# A helical minibinder against a DUF5683 domain-containing protein

## The starting interface

The starting design was a 65-residue minibinder, two helices joined by an acidic loop, set against a DUF5683 domain-containing protein from a candidate division WOR-3 bacterium. All structures here were modeled, so every effect on binding is a prediction rather than a measurement.

Target sequence: MMLSTFLALAVAVQPAVGSPAPKSSPRGRAILASLALPGTGQMMLGSAKRGEALLWLDGTLWALWSGFSWYGSARERDARLFAGREAGADLTVRKLSYYRALERYDNADEYNEEVRSDARDIFPDDPERQHAYYLNEGYFGSEAWNWSSDSARVRYWGTRRAGRDAALNAQFAVGALVLNRLVSFIDCAFFAGREGTAGRVEFRPGDAEPGIKVCYRF

Starting binder sequence: SIIEIVKIFIEIIEILIEQLEKASKEIDEDTDDDDKEKKKQGIKIMISLFKIFKKILEKILKKLQ

In silico complex, binder last:
């Protein structure tokens, strides 16, 4: 499916290079093509090798994003179900802080003691506010948990860490997808299709300003 | 228009930087992670790249206006 999608997109863009000239400029159309699919504008302007490299990079990044996104979601789900089985966690709770607390504390009582300590720090001279804070931030009743062993909690932490790592790598893939489009956009706007002209060096002996200025693209 | 496209990319970059900074803060909250500093360094590199491209786009925007 994904390989066929990449091939179909590459084929669809290639006929656009041979299409009748529209009302917009050829470079303008190349810029728009490269924003949609990096490298296609370079191919339209005759920079085929550079366009192919950008296109391959785009396809690879989409595959990485898809893999990391799926793996991250799968690890998060596995960890949640495991916490329900091995700690008696209440899976109806939707607060992220609850599932973070499951990683760090063997049971809800340990967590609630930390909440009580925090309440004393926040409201040092107000026992009523301390108690209200404790009841609001602690986990009680059906929400209370108790890990069957330290090894079960460590396994839960490891599974959630794998999910977080995959989510971070998916974010890096999105970032790289955006950066590749920016590189492609800038290249199409200012550089692609001009190598043949800029690559020819004209030397004019005797001039105060030799053709070196013409040859430097920066 | 090209001006609008450049403005949109600048906004996208700002959002991505914000999300990466948020991810770095969440990594700091995981005190037992052996790879914490490696992950934060990767985030810093990505943010630095986005800041460089943001500056480039801002210069392009000034010239187009």

Both binder helices lay along a largely hydrophobic target helix running from Leu168 to Phe190. The binder's loop and its neighbors faced a charged patch formed by the target's Arg100, Arg161, Arg164 and Asp165. Each candidate was compared with its parent, the best design up to that point.

## The acidic loop

The first candidate changed Asp33 to Gln. This loop aspartate had formed a salt bridge with the target's Arg161 while lying near the like-charged Asp165. Engineered into the parent, the edit was predicted to loosen binding greatly. Gln33 made no steady contact, suggesting that the attraction to arginine had outweighed any repulsion from Asp165.

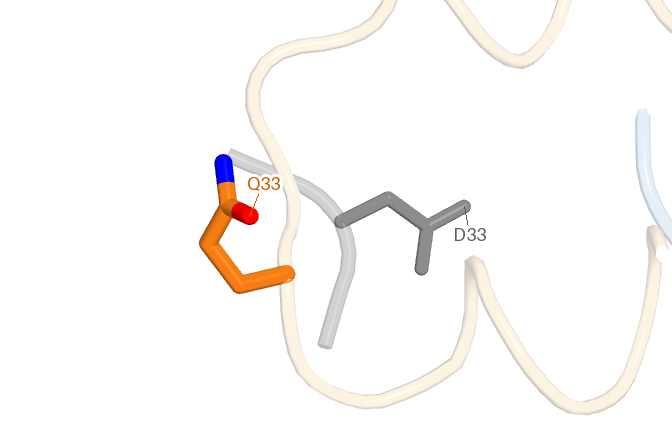
Asp33 to Gln, with no target residue near enough to draw; close-ups show old side chains in gray, new ones in orange and target residues in blue. The close-ups each come from a single predicted structure, whose polar contacts are dashed; a bond that most other predictions lack is treated as absent in the text.

The edit Asp35 to Trp replaced another partner of the target's Arg161. One would expect this variant to bind more weakly than the parent. Trp35 packed against the arginine, and the binder's Asp32 lost contact with the target's Trp157. Packing was probably a poor substitute for charge pairing here.

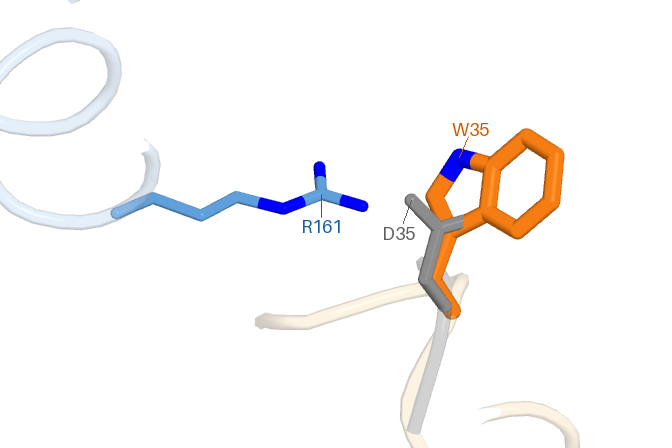
Asp35 to Trp, beside the target's Arg161.

## Along the first helix

Next came Phe9 to Arg, at a position that had rested on the target's Leu35 and Leu182. The edit appeared to impair predicted binding severely. The variant could not be placed on the target with confidence, plausibly because a charged group is costly to bury among leucines.

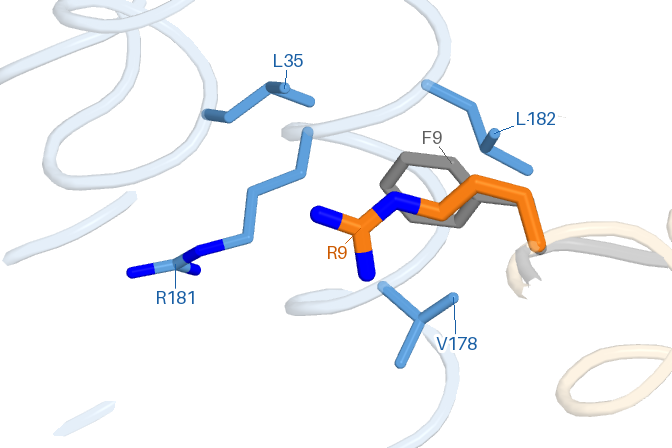
Phe9 to Arg, overlaid on the parent's pose, with the target's Leu35, Val178, Arg181 and Leu182.

The edit Glu26 to Pro fell late in the first helix, where the glutamate had only grazed the target's Arg100. In the model, it loosened binding sharply. Pro26 had no stable contact, and the binder's Asp32 no longer packed on the target's Trp157. Proline lacks a backbone amide hydrogen and may have distorted the helix leading into the loop.

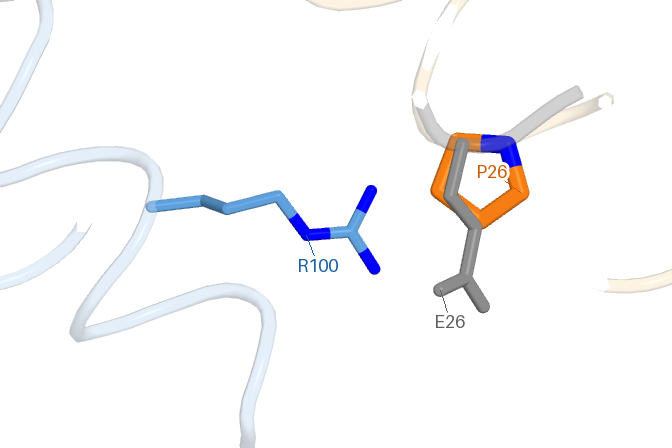
Glu26 to Pro, near the target's Arg100.

One candidate combined Leu16 to Gln with Gln19 to Asn. The leucine had packed on the target's Val178, and the glutamine had just brushed Gln171. This variant was expected to bind more tightly and became the parent. Gln16 packed against the target's Thr5 and hydrogen-bonded to it, while Asn19 packed on Met1 and made a backbone hydrogen bond with Gln171. The pair probably helped by engaging the target's N-terminus, though neither edit was tested alone.

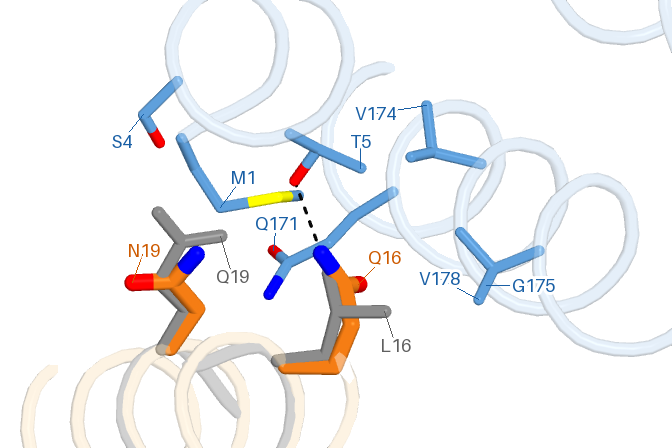
Leu16 to Gln and Gln19 to Asn, among the target's Met1, Ser4, Thr5, Gln171, Val174, Gly175 and Val178.

## Around the target's Gln171 and Phe172

Gln16 to Asn shortened the side chain bonded to the target's Thr5, and the accompanying Ile43 to Leu altered a second-helix residue resting on Leu168 and Phe172. Together they appeared to impair predicted binding. Leu43 kept both contacts, but Asn16 lost the hydrogen bond, and the binder's Ile5 and Phe9 left the target's Phe185. Asparagine may have been too short, although Leu43 could also have contributed.

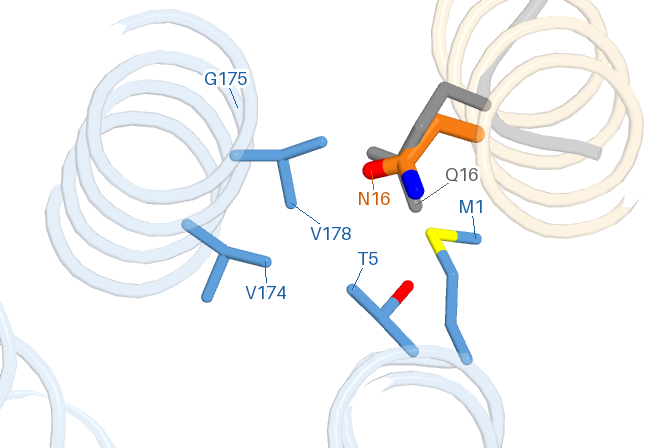
Gln16 to Asn, near the target's Met1, Thr5, Val174, Gly175 and Val178.

Leu20 to Glu was paired with Asp30 to Gly. The leucine had packed on the target's Gln171 and Phe172, and the aspartate had bridged to Arg164 near the like-charged Glu103. Engineered into the parent, these edits roughly preserved predicted binding and were not kept. Glu20 retained the packing and hydrogen-bonded to Gln171. Gly30 made no steady contact, but the binder's Asp32 took over the bridge to Arg164, perhaps compensating.

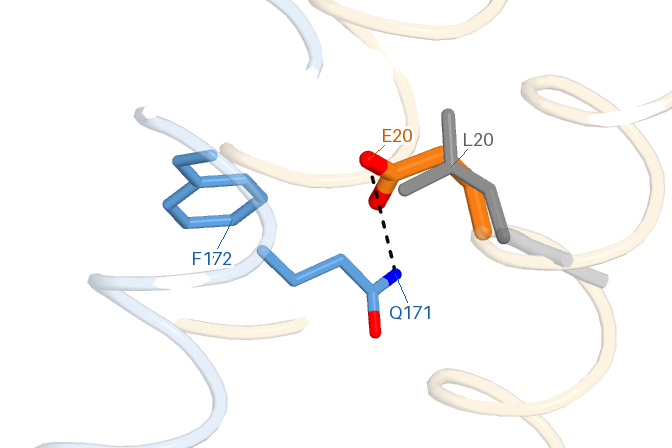
Leu20 to Glu, against the target's Gln171 and Phe172.

The following candidate carried Glu29 to Ile and Leu49 to Phe, replacing a salt bridge to the target's Arg100 and packing on its Leu179. One would expect it to bind about as tightly as the parent, which was retained. Ile29 packed on Arg100 and made a backbone hydrogen bond with Arg104, while Phe49 scarcely reached Leu179. The binder's Asp30 now paired with Arg100, again suggesting that neighboring acids could stand in for one another.

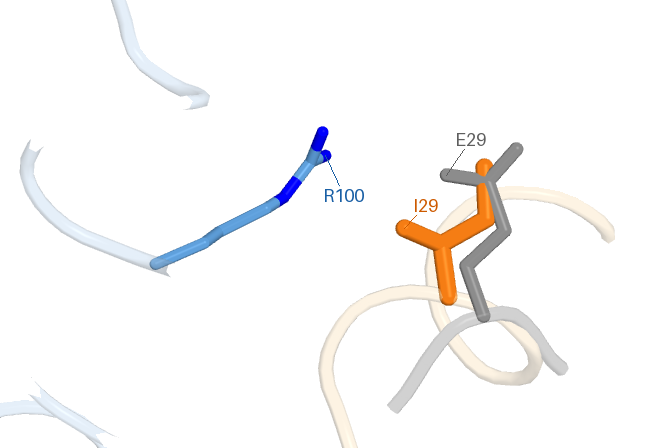
Glu29 to Ile, beside the target's Arg100.

Leu20 to Phe revisited the position resting on the target's Gln171 and Phe172. The edit appeared to improve predicted binding, and this candidate became the parent. Phe20 kept the same partners, while the binder's Gln16 gained packing on Val178 and its Met46 on Gly175 and Leu179. Some packing on the target's Phe172 and Phe185 was lost elsewhere. The larger ring may have filled the space better and settled the middle of the interface.

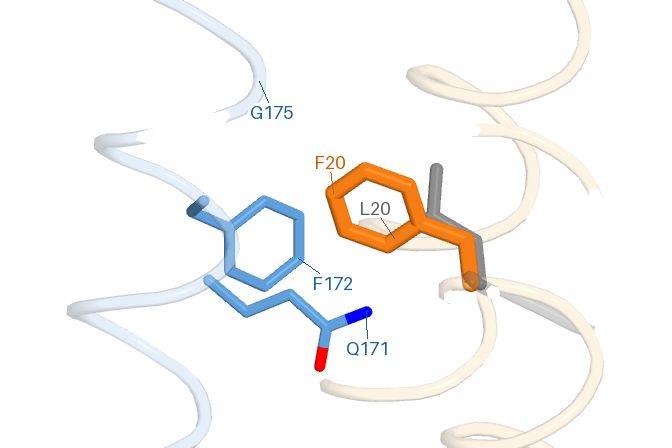
Leu20 to Phe, with the target's Gln171, Phe172 and Gly175.

## The binder's termini

Lys63 to Ala altered a residue near the binder's C-terminus that had no steady target contact. Modeled in the parent, it left binding essentially unchanged and was not kept. Ala63 also lacked contacts, consistent with a position outside the interface.

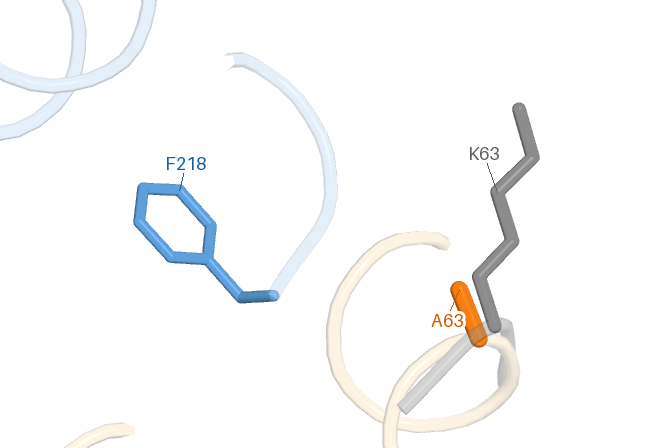
Lys63 to Ala, with the target's Phe218.

At the opposite end, Ile2 to Met replaced another residue without a lasting contact. One would expect this variant to bind about as tightly as the parent, and it was set aside. Met2 reached the target's Ile31 and Phe185, but packing at a helix tip apparently added little.

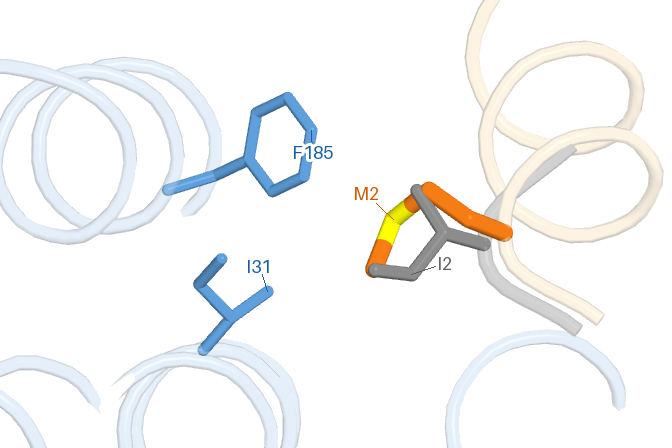
Ile2 to Met, near the target's Ile31 and Phe185.

## The hydrophobic face and its margins

Ile13 to Leu changed the branching of a side chain packed on the target's Leu182. It appeared to have little effect on predicted binding and was not adopted. Leu13 kept that contact, as might be expected of so similar a residue, although the binder's Gln16 and Phe50 lost their packing on Val178.

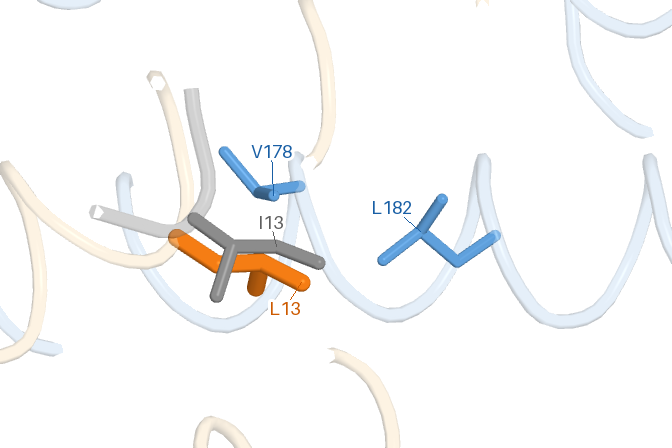
Ile13 to Leu, beside the target's Val178 and Leu182.

Asp34 to Trp was tested with Gly42 to Tyr. In this parent, the aspartate bridged to the target's Arg161 and the glycine lay at the fringe of Phe172. The pair was computed to preserve binding, and the parent stayed. Trp34 made no steady contact, while Tyr42 and the binder's Ile43 gained packing on Phe172. Either that packing offset the lost bridge, or Asp33 and Asp35 sufficed to hold the arginine.

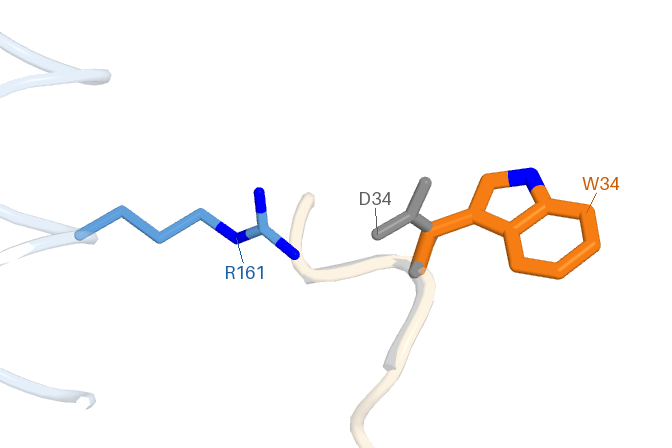
Asp34 to Trp, near the target's Arg161.

Ile8 to Met altered a residue lying on the target's Ala12. The variant was expected to bind about as tightly as the parent and was not carried forward. Met8 kept the contact, and the binder's Ile5 and Phe9 regained Phe185. This site seemed undemanding about side-chain shape.

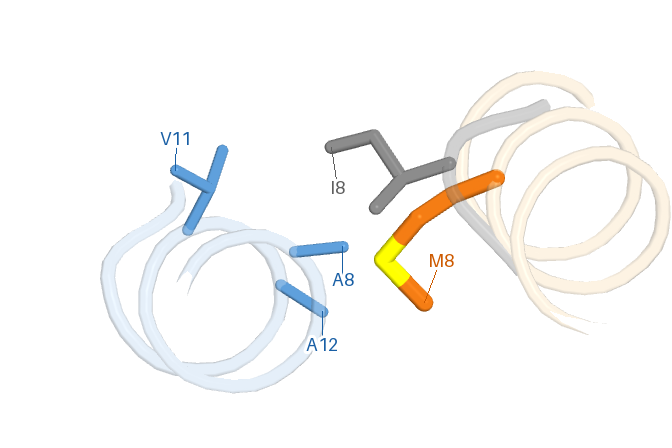
Ile8 to Met, facing the target's Ala8, Val11 and Ala12.

Another candidate joined Phe9 to Ile with Leu57 to Asn. The phenylalanine had packed on the target's Ala12, Leu35, Arg181 and Leu182, and the leucine on Phe185. The edits appeared to leave predicted binding much the same and were not kept. Ile9 shifted to Phe185, which Asn57 only grazed, and the binder's Phe50 gained Leu182. Given the earlier arginine result, position 9 probably needed nonpolar character more than a ring.

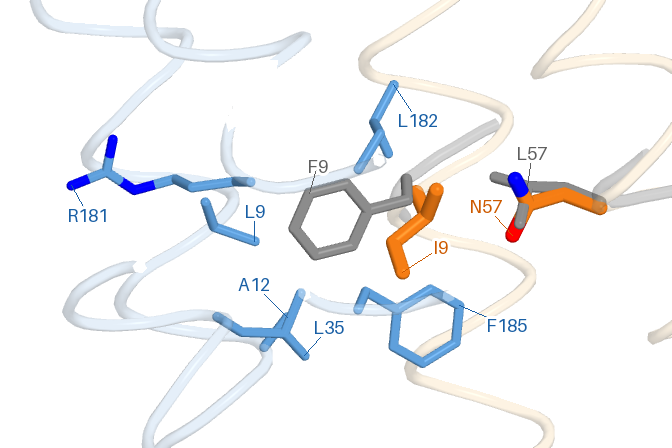
Phe9 to Ile and Leu57 to Asn, with the target's Leu9, Ala12, Leu35, Arg181, Leu182 and Phe185.

Ile8 to Ser was combined with Gly42 to Pro, at residues that had respectively packed on the target's Ala12 and skimmed its Phe172. Engineered into the parent, they roughly preserved predicted binding and were not adopted. Ser8 still touched Ala12 and Pro42 packed on Phe172, while the binder's Asp34 lost its bridge to Arg161. The contacts did not explain why this helical proline was tolerated.

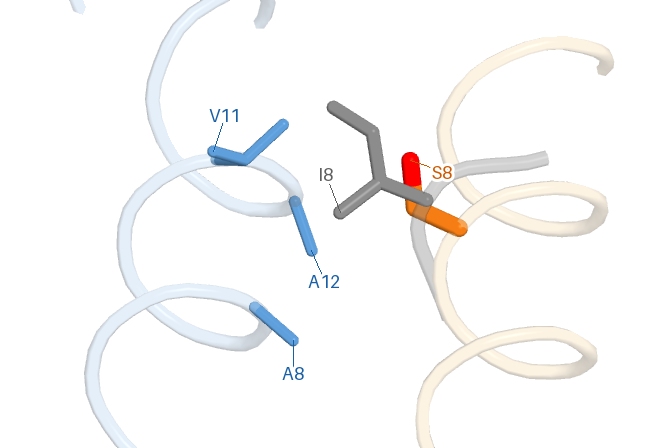
Ile8 to Ser, facing the target's Ala8, Val11 and Ala12.

## The complete interface

The best design carried Leu16 to Gln, Gln19 to Asn and Leu20 to Phe. Its interface was modeled with confidence, and it was predicted to bind far better than the starting design.

Final binder sequence: SIIEIVKIFIEIIEIQIENFEKASKEIDEDTDDDDKEKKKQGIKIMISLFKIFKKILEKILKKLQ

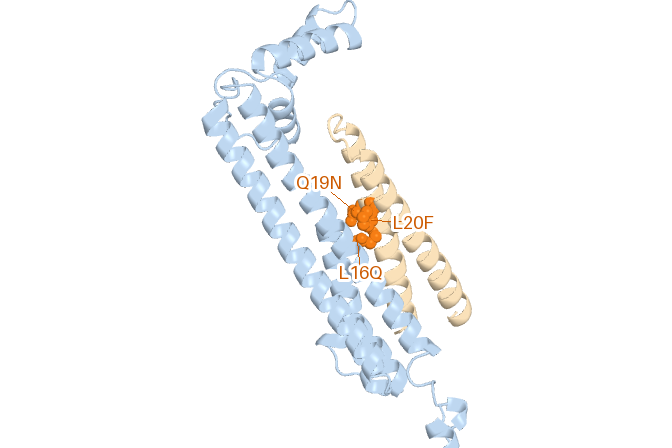
The final complex, with the target in pale blue, the binder in pale orange and the side chains changed from the start as orange spheres.

The predictions favored a nonpolar face over the target's Leu35, Val178, Leu179 and Leu182, supplied by binder positions 9, 12, 13, 46, 50 and 53, although of these only 9 and 13 were varied. Beside it, they favored Gln16 and Asn19 together as hydrogen-bonding partners for the target's N-terminus, and phenylalanine at position 20 against the target's Gln171 and Phe172. In the loop, they favored aspartates at 33 and 35 facing the target's Arg161. Binder positions 2, 8, 42 and 63 seemed permissive.

The changes to avoid, on the same predictions, were arginine at position 9, proline at 26, loss of the charge at 33 or 35, and Asn16 combined with Leu43.